# Designing a minibinder for a DUF1569 protein

The surface covered by this binder combined a helical stretch, rich in aromatic and aliphatic side chains and edged with basic ones, with the loops on either side. It belonged to a DUF1569 domain-containing protein from Planctomycetaceae. The 67-residue minibinder met it with two helices and a C-terminal loop.

Target sequence: MSAQTAARRSLSYASLQEIVDDATRLTASDAPTTGGWSKGQIFEHLARLMDRSLDGFDFKIAWPIRMIGIYYFKHRIFKHGMSPGFQLKGATKEALAPNPLEDQSGLEHLKKSIQRLETESQRYPSPVFGELTRDEWDLLHRRHAELHMSFIAEPETP

Starting binder: SEEEKEKKKKELVKRYIKIFDYAEKLAEENDDDDIIELGYKILDDSYKKFVKELEKIDPNINYYFPN

A model of the two together, with the target as the first chain:
């Protein structure tokens, strides 16, 4: 069975640490990706959003997008998860889209970001969803990880 | 002009809110999985069209949603 025929993984992380455990396991293997990003790029993208939730965002999202995000997408994402196929543009892409990098480098960044999420209490408002509690941000990070990690296939055999 | 752009953005939102409301209602007020999935598909497809139209009004917008 090749990764080309495998369905996307279905993921439900109960904690931020489960993301680290899964990423570590997959990095130790030859698990392929089925999307356009490498494993390291997936980890780097996740870590960049986590860092921004801790440090703040230096860009603004257009108000029509914010309105739609707050009133039509936030609840769905928290309840049902994120859908694939949406894109970043502008300053958002520059801040959050991953550069090419080694898988291990992305993994180390993700570990560091999650450690910060677990030890630091302050969170900044989401540029799309507005004010979020720490628990809401941590849930959003889990939903975000469930989407992007789903593009890493299970390794066939170690 | 900025005033003209904002007017066009407001009119665009007014047109699409009806579709977004319909799609959300379809997904949230039904217990049939196929109908729920249809509602979310309509929401996603309508959002993508909305963003394309918004870009015509203001080509320099930033957006991130959802990723």
């Amino acid at each position: 069975m090749s990764a080309q025929t495998a369905a996307r993984r279905s993921l439900s992380y109960a904690s931020l640490q489960e993301i680290v455990d899964d990423a570590t396991r997959l990095t130790a293997s030859d698990a392929p990706t089925t999307g356009g990003w490498s494993k390291g790029q997936i980890f780097e993208h996740l870590a960049r959003l986590m860092d921004r939730s801790l440090d703040g965002f230096d860009f603004k999202i257009a108000w029509p997008i914010r309105m739609i995000g707050i009133y039509y997408f936030k609840h769905r994402i928290f309840k049902h998860g994120m859908s694939p196929g949406f894109q970043l543009k502008g300053a958002t892409k520059e801040a959050l889209a991953p550069n090419p990098l080694e898988d291990q480098s992305g993994l180390e960044h993700l570990k560091k970001s999650i450690q910060r999420l677990e030890t630091e209490s302050q969170r900044y408002p989401s540029p799309v969803f507005g004010e979020l509690t720490r628990d809401e941000w941590d849930l959003l990070h889990r939903r975000h990880a469930e989407l992007h990690m789903s593009f890493i296939a299970e390794p066939e055999t170690p | 002009s900025e005033e003209e752009k904002e007017k066009k953005k407001k009119e665009l939102v007014k047109r699409y809110i009806k579709i977004f409301d319909y799609a959300e209602k379809l997904a949230e007020e039904n217990d049939d999985d196929d109908i729920i999935e249809l509602g979310y598909k309509i929401l996603d497809d309508s959002y993508k069209k909305f963003v394309k139209e918004l870009e015509k009004i203001d080509p320099n917008i930033n957006y991130y949603f959802p990723n």

Every structure here, like every gain, loss or tie, was computed rather than measured. Each mutant was made from, and compared with, the working design, meaning the best so far.

## 1. Y40N + E55F

Binder Tyr40 lay against target Arg76 and hydrogen-bonded to His80, while binder Glu55 formed a salt bridge with target Lys89. The mutant ranked worse. Both new side chains scarcely reached those partners, and either lost polar link could have been responsible.

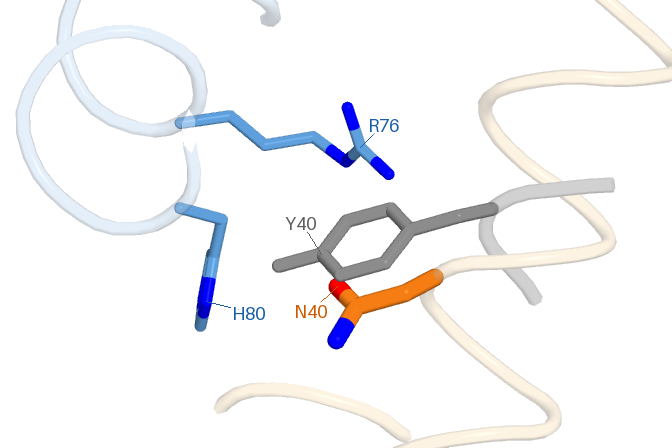
Y40N beside target Arg76 and His80, with the old side chain gray, the new one orange and target residues blue. The close-ups each come from a single predicted structure, whose polar contacts are dashed; the discussion ignores those that don't recur across predictions.

## 2. Y47R

Tyr47, on the binder's second helix, sat among target Ile65, Ile68, Phe73 and Phe86. The predicted loss was large. Arginine kept the phenylalanines but lost both isoleucines, and its charge probably suited this greasy patch poorly.

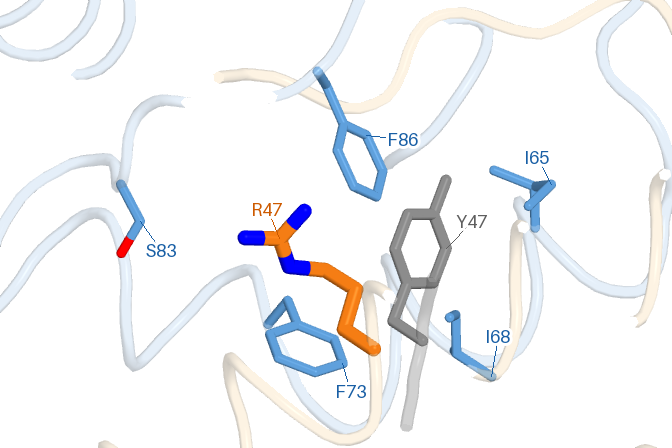
Y47R among target Ile65, Ile68, Phe73 and Phe86.

## 3. D44F

Binder Asp44 formed a salt bridge with target Arg76, hydrogen-bonded to Ser83 and touched Phe86. The modelled interaction got weaker. Phenylalanine reached all three and target Phe73, but packing apparently could not replace the polar bonds.

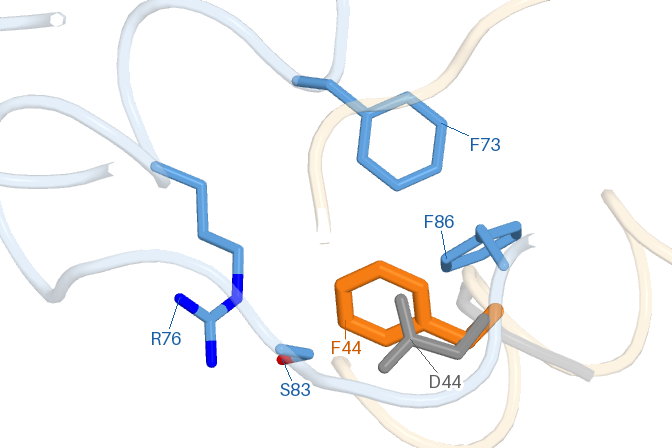
D44F with target Phe73, Arg76, Ser83 and Phe86.

## 4. D21I + F65R

Binder Asp21 hydrogen-bonded to target Tyr72, and binder Phe65 nestled against target Gly69, Phe73, Val128 and Phe129. This mutant scored far below the working design. The binder shifted, Ile21 found no steady partner, and Arg65 met target Lys60 instead. Losing the hydrogen bond, the aromatic packing or both may explain it.

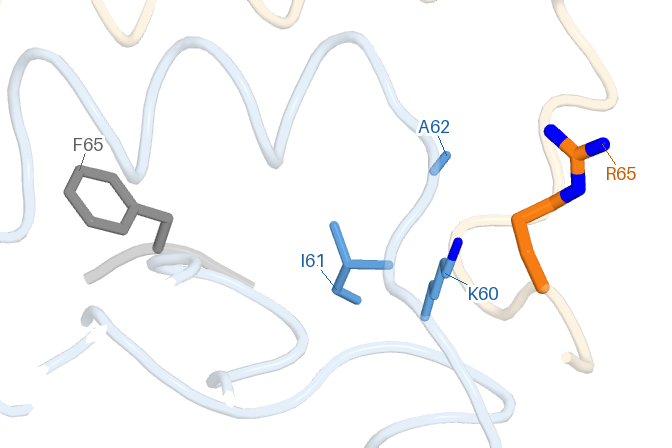
F65R near target Lys60, Ile61 and Ala62, with the old binder laid onto the new pose.

## 5. K48E

Binder Lys48 rested on target Phe86. With the charge reversed, the design was predicted to bind far worse. Glutamate held no lasting contact and the pose moved, perhaps because a shorter, acidic side chain could not lie along the ring as lysine had.

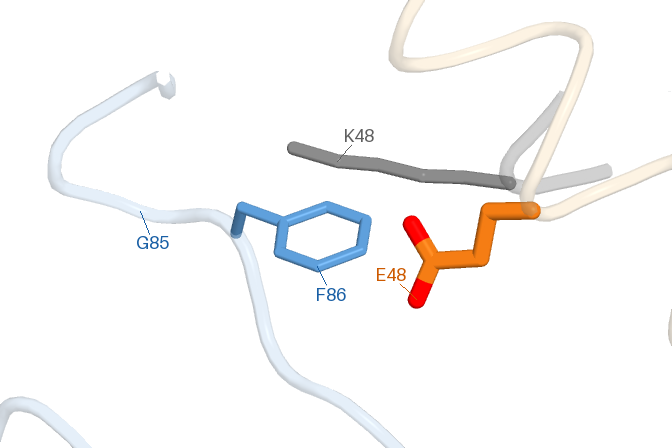
K48E beside target Gly85 and Phe86.

## 6. D44Y + N62T

Binder Asp44 bonded to target Arg76 and Ser83, and binder Asn62 to the backbone of target Lys60 and Ala91. The pair ranked far worse. Thr62 still made hydrogen bonds, to target Ala62 and Ala91, whereas Tyr44 offered only packing. That echoed D44F, though the threonine may also have cost something.

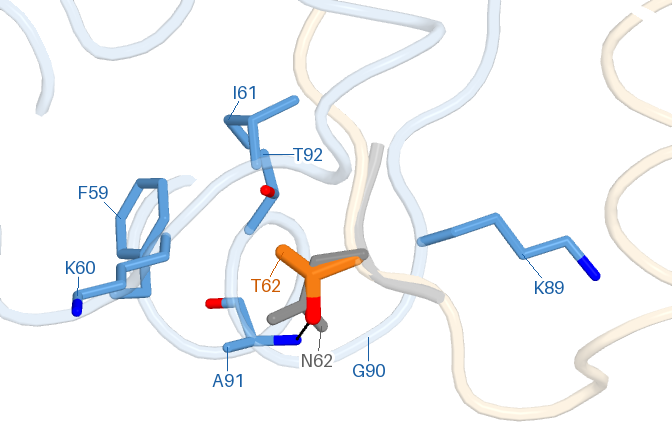
N62T near target Lys60, Ala91 and Thr92.

## 7. Y47I + F65Q

Binder Tyr47 and Phe65 both met the hydrophobic surface around target Phe73. A large predicted loss followed. In a shifted pose, Ile47 retained only Phe73, and Gln65 moved to target Lys60 and Ala62. Removing two rings probably left that surface poorly covered.

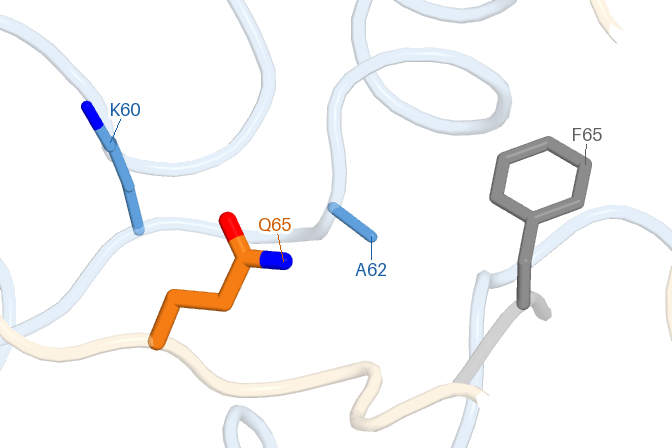
F65Q near target Lys60 and Ala62, with the old binder laid onto the new pose.

## 8. K9I

Lys9, on the binder's first helix, touched target Pro64. The ranking was essentially unchanged, and the change was not kept. Isoleucine leaned on target Trp63 instead, seemingly trading one peripheral contact for another.

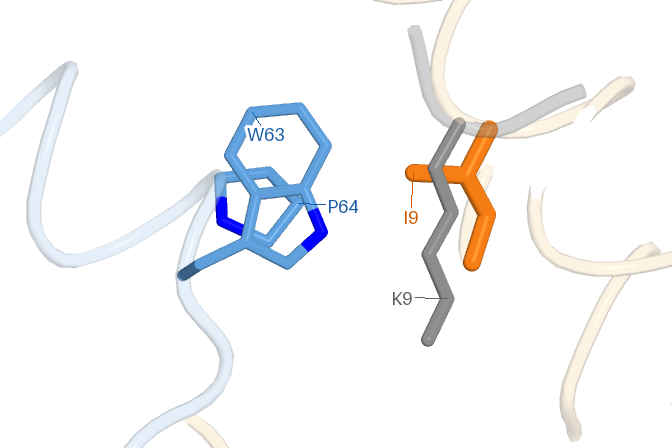
K9I beside target Trp63 and Pro64.

## 9. L43M + N67Q

Binder Leu43 lay against target Tyr72 and Phe73, while the binder's terminal Asn67 only grazed the target. The mutant ranked better and became the working design. As the pose adjusted, Met43 kept both rings and added target Arg76, and Gln67 reached target Lys60. Longer reach may have helped at either position.

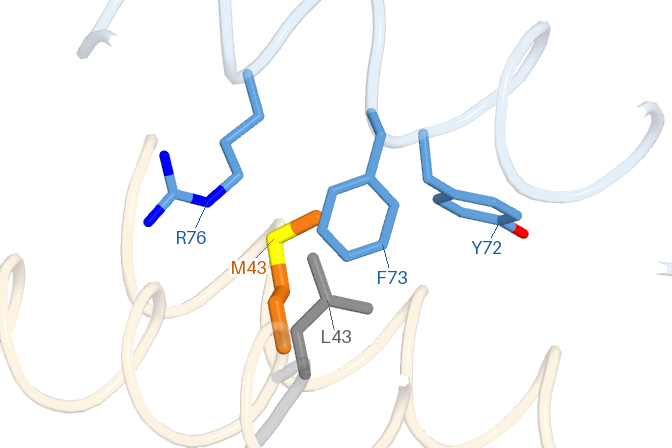
L43M with target Tyr72, Phe73 and Arg76.

## 10. F20Y + Q67N

Binder Phe20 contacted target Ile68, Tyr72 and Phe73, and binder Gln67 touched target Lys60. Predicted binding worsened. The pose shifted, with Tyr20 keeping the same partners and Asn67 merely brushing target His144. A hydroxyl in nonpolar surroundings or the shorter terminal side chain could have been the cause.

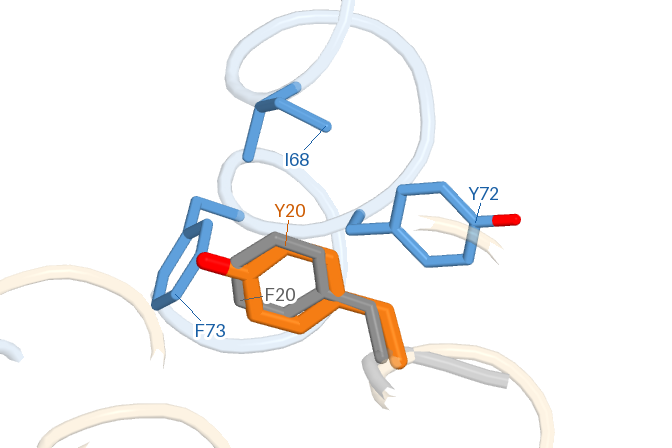
F20Y against target Ile68, Tyr72 and Phe73.

## 11. E24P + E28S

Binder Glu24 hardly met the target, while binder Glu28 hydrogen-bonded to target His75. The modelled interaction became much weaker. Pro24 now touched that histidine, Ser28 barely did, and binder Asp21 lost target Tyr72 as the pose moved. Proline may have distorted the first helix, compounding the lost hydrogen bond.

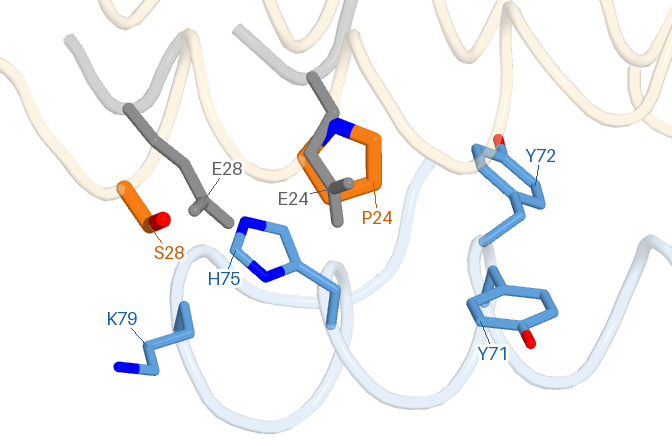
E24P + E28S near target Tyr71, Tyr72, His75 and Lys79.

## 12. F20V + F50I

Binder Phe20 covered target Ile68, Tyr72 and Phe73, and binder Phe50 covered target Pro64, Ile65 and Ile68. The mutant scored below the working design. The binder slid, bringing Val20 to target Tyr71 and His75 and leaving Ile50 with only target Ile68. The smaller, branched side chains presumably filled the space less well.

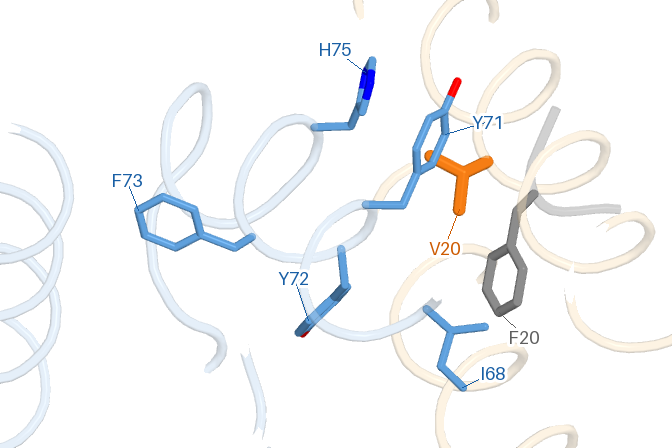
F20V among target Ile68, Tyr71, Tyr72, Phe73 and His75.

## 13. E24A + F50L

Binder Glu24 skimmed target Tyr71, Tyr72 and His75, whereas binder Phe50 pressed on target Pro64, Ile65 and Ile68. This combination ranked far worse. It could not be placed reliably on the target, so no contacts were available to explain the result.

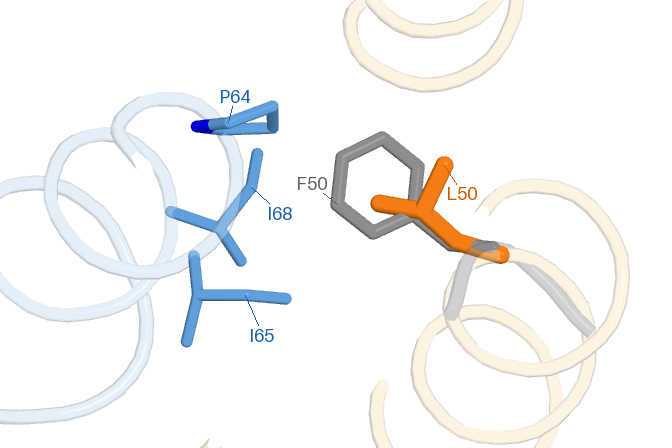
F50L with target Pro64, Ile65 and Ile68.

## 14. P66F

Pro66, in the binder's terminal loop, had no consistent target partner. The change brought a predicted gain and was carried forward. In a shifted pose, Phe66 settled against target Gly69, Phe73, Ile77 and Phe129, much of the site that binder Phe65 had held at the start. Burying another ring likely helped, as may freeing the backbone from proline.

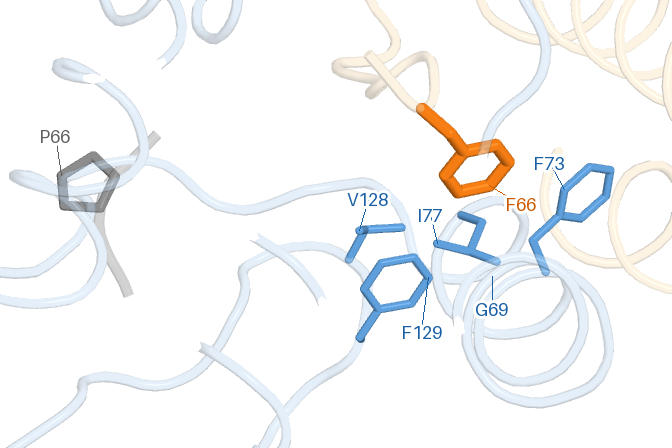
P66F among target Gly69, Phe73, Ile77 and Phe129, with the old binder laid onto the new pose.

## 15. Y47R

In the updated working design, Tyr47 touched target Ile65, Ile68, Phe73 and Phe86. The mutant was predicted to bind far worse. Arginine again lost both isoleucines, supporting the inference that this site preferred an uncharged ring.

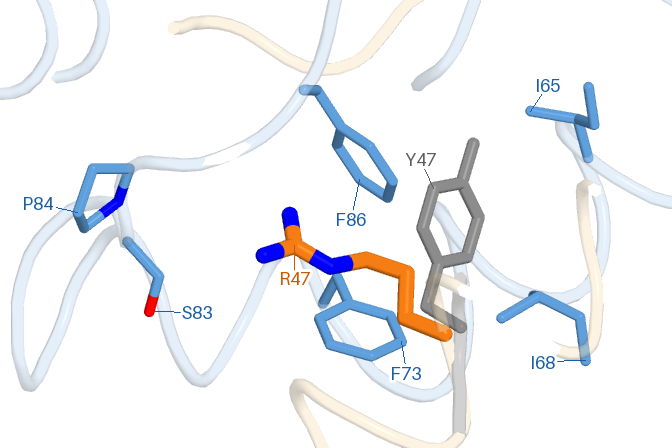
Y47R with target Ile65, Ile68, Phe73 and Phe86.

## 16. N62F + F65V

Binder Asn62 hydrogen-bonded to the backbone of target Lys60 and Ala62, and binder Phe65 now rested on target Phe86. The modelled interaction weakened. Phe62 moved against target Ile61, Ile65 and Lys89, with a backbone bond to Ala91, while Val65 met target Phe59. Either change may have unseated the loop.

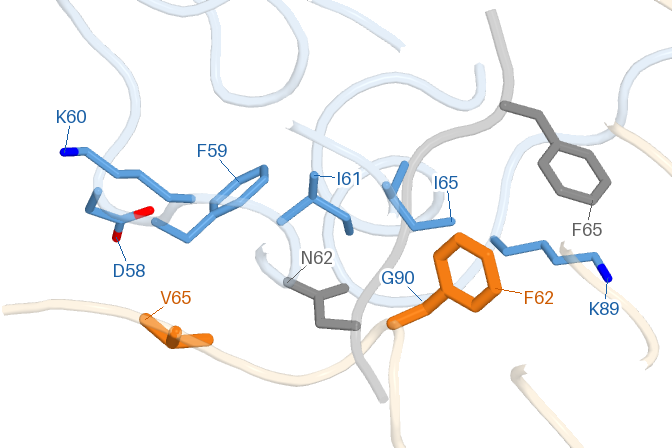
N62F + F65V near target Phe59, Lys60, Ile61, Ile65 and Lys89.

## 17. F20D + Q67V

Binder Phe20 lay on target Ile68, Tyr72 and Phe73; binder Gln67 bonded to the backbone of target Phe86 and touched His148. The mutant scored far below the working design. No trustworthy pose emerged, so the cost of putting a charge on a hydrophobic patch remained only a plausible explanation.

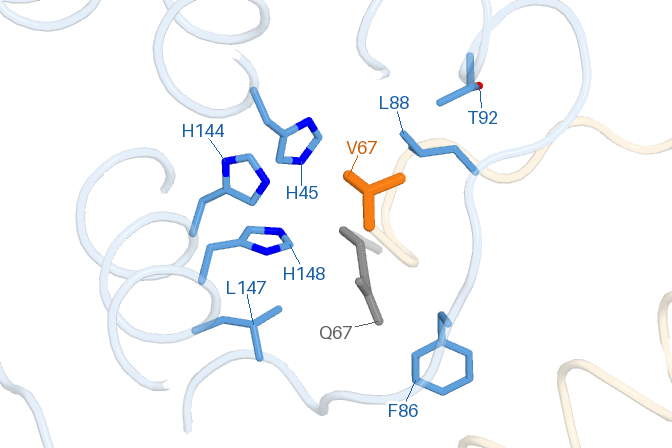
Q67V near target His45, Phe86, His144 and His148.

## 18. I17Q + Q67N

Binder Ile17 touched target Tyr72, and binder Gln67 engaged target Phe86 and His148. The result was a predicted loss. Both replacements kept those partners, and the Asn67 backbone added a bond to target His45. These contacts did not explain the outcome, although elsewhere binder Tyr47 lost target Ile65.

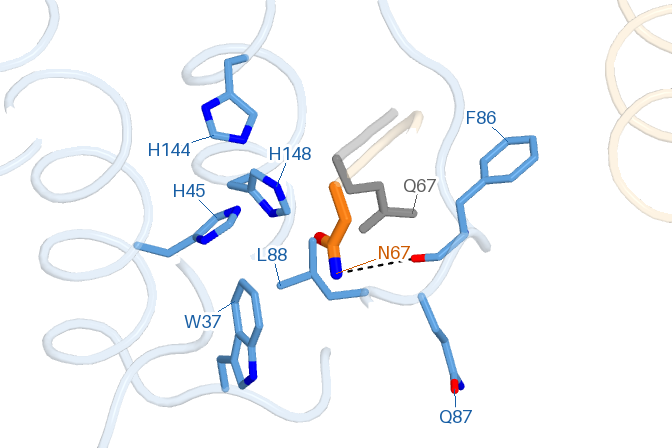
Q67N near target His45, Phe86 and His148.

## 19. I61D

Ile61, in the binder's loop, lay against target Ala62. The mutant scored above the working design and replaced it. Aspartate kept that contact while its neighbors rearranged: binder Asn62 gained a hydrogen bond to target Thr92, and binder Tyr63 and Tyr64 changed partners. The benefit may therefore have come indirectly, through loop shape.

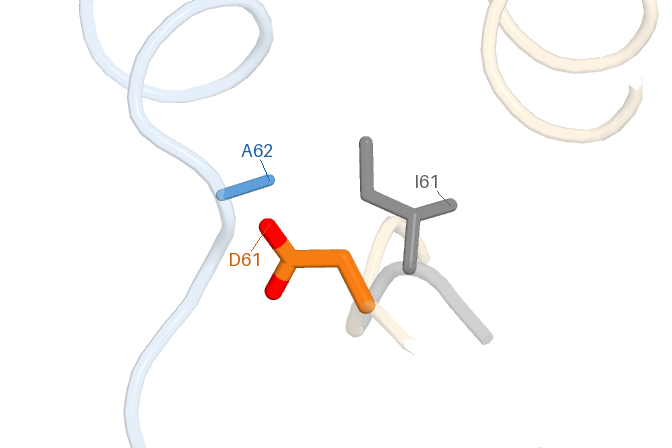
I61D beside target Ala62.

## The final design and what the target wanted

The best design overall was mutant 19, carrying L43M + I61D + P66F + N67Q. It ranked far better than the start, and its interface was confidently predicted.

Final binder: SEEEKEKKKKELVKRYIKIFDYAEKLAEENDDDDIIELGYKIMDDSYKKFVKELEKIDPNDNYYFFQ

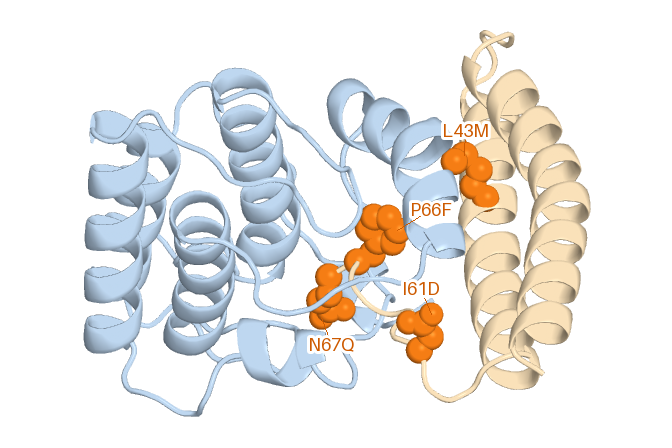
The final complex, with the target pale blue, the binder pale orange and side chains that differ from the start as orange spheres.

The predictions favored an aromatic core. Binder Phe20, Tyr47 and Phe50 covered the hydrophobic face around target Ile65, Ile68 and Phe73, with flexible Met43 alongside, and binder Phe66 extended the coverage to target Ile77 and Phe129. Single changes supported the rings at positions 47 and 66; the other evidence came from pairs.

Around that core, the models preferred binder Asp44 opposite target Arg76 and Ser83, and binder Lys48 along target Phe86. The best design also kept polar links from binder Asp21, Glu28 and Tyr40. Its loop favored aspartate over isoleucine at position 61, with Asn62 and Gln67 making hydrogen bonds and Phe65 adding packing.

The predictions argued against arginine at binder position 47, glutamate at 48 and an aromatic ring at 44. Less directly, they discouraged shrinking or charging the rings at 20 and 65, shrinking the ring at 50, shortening Gln67, and placing proline in the first helix.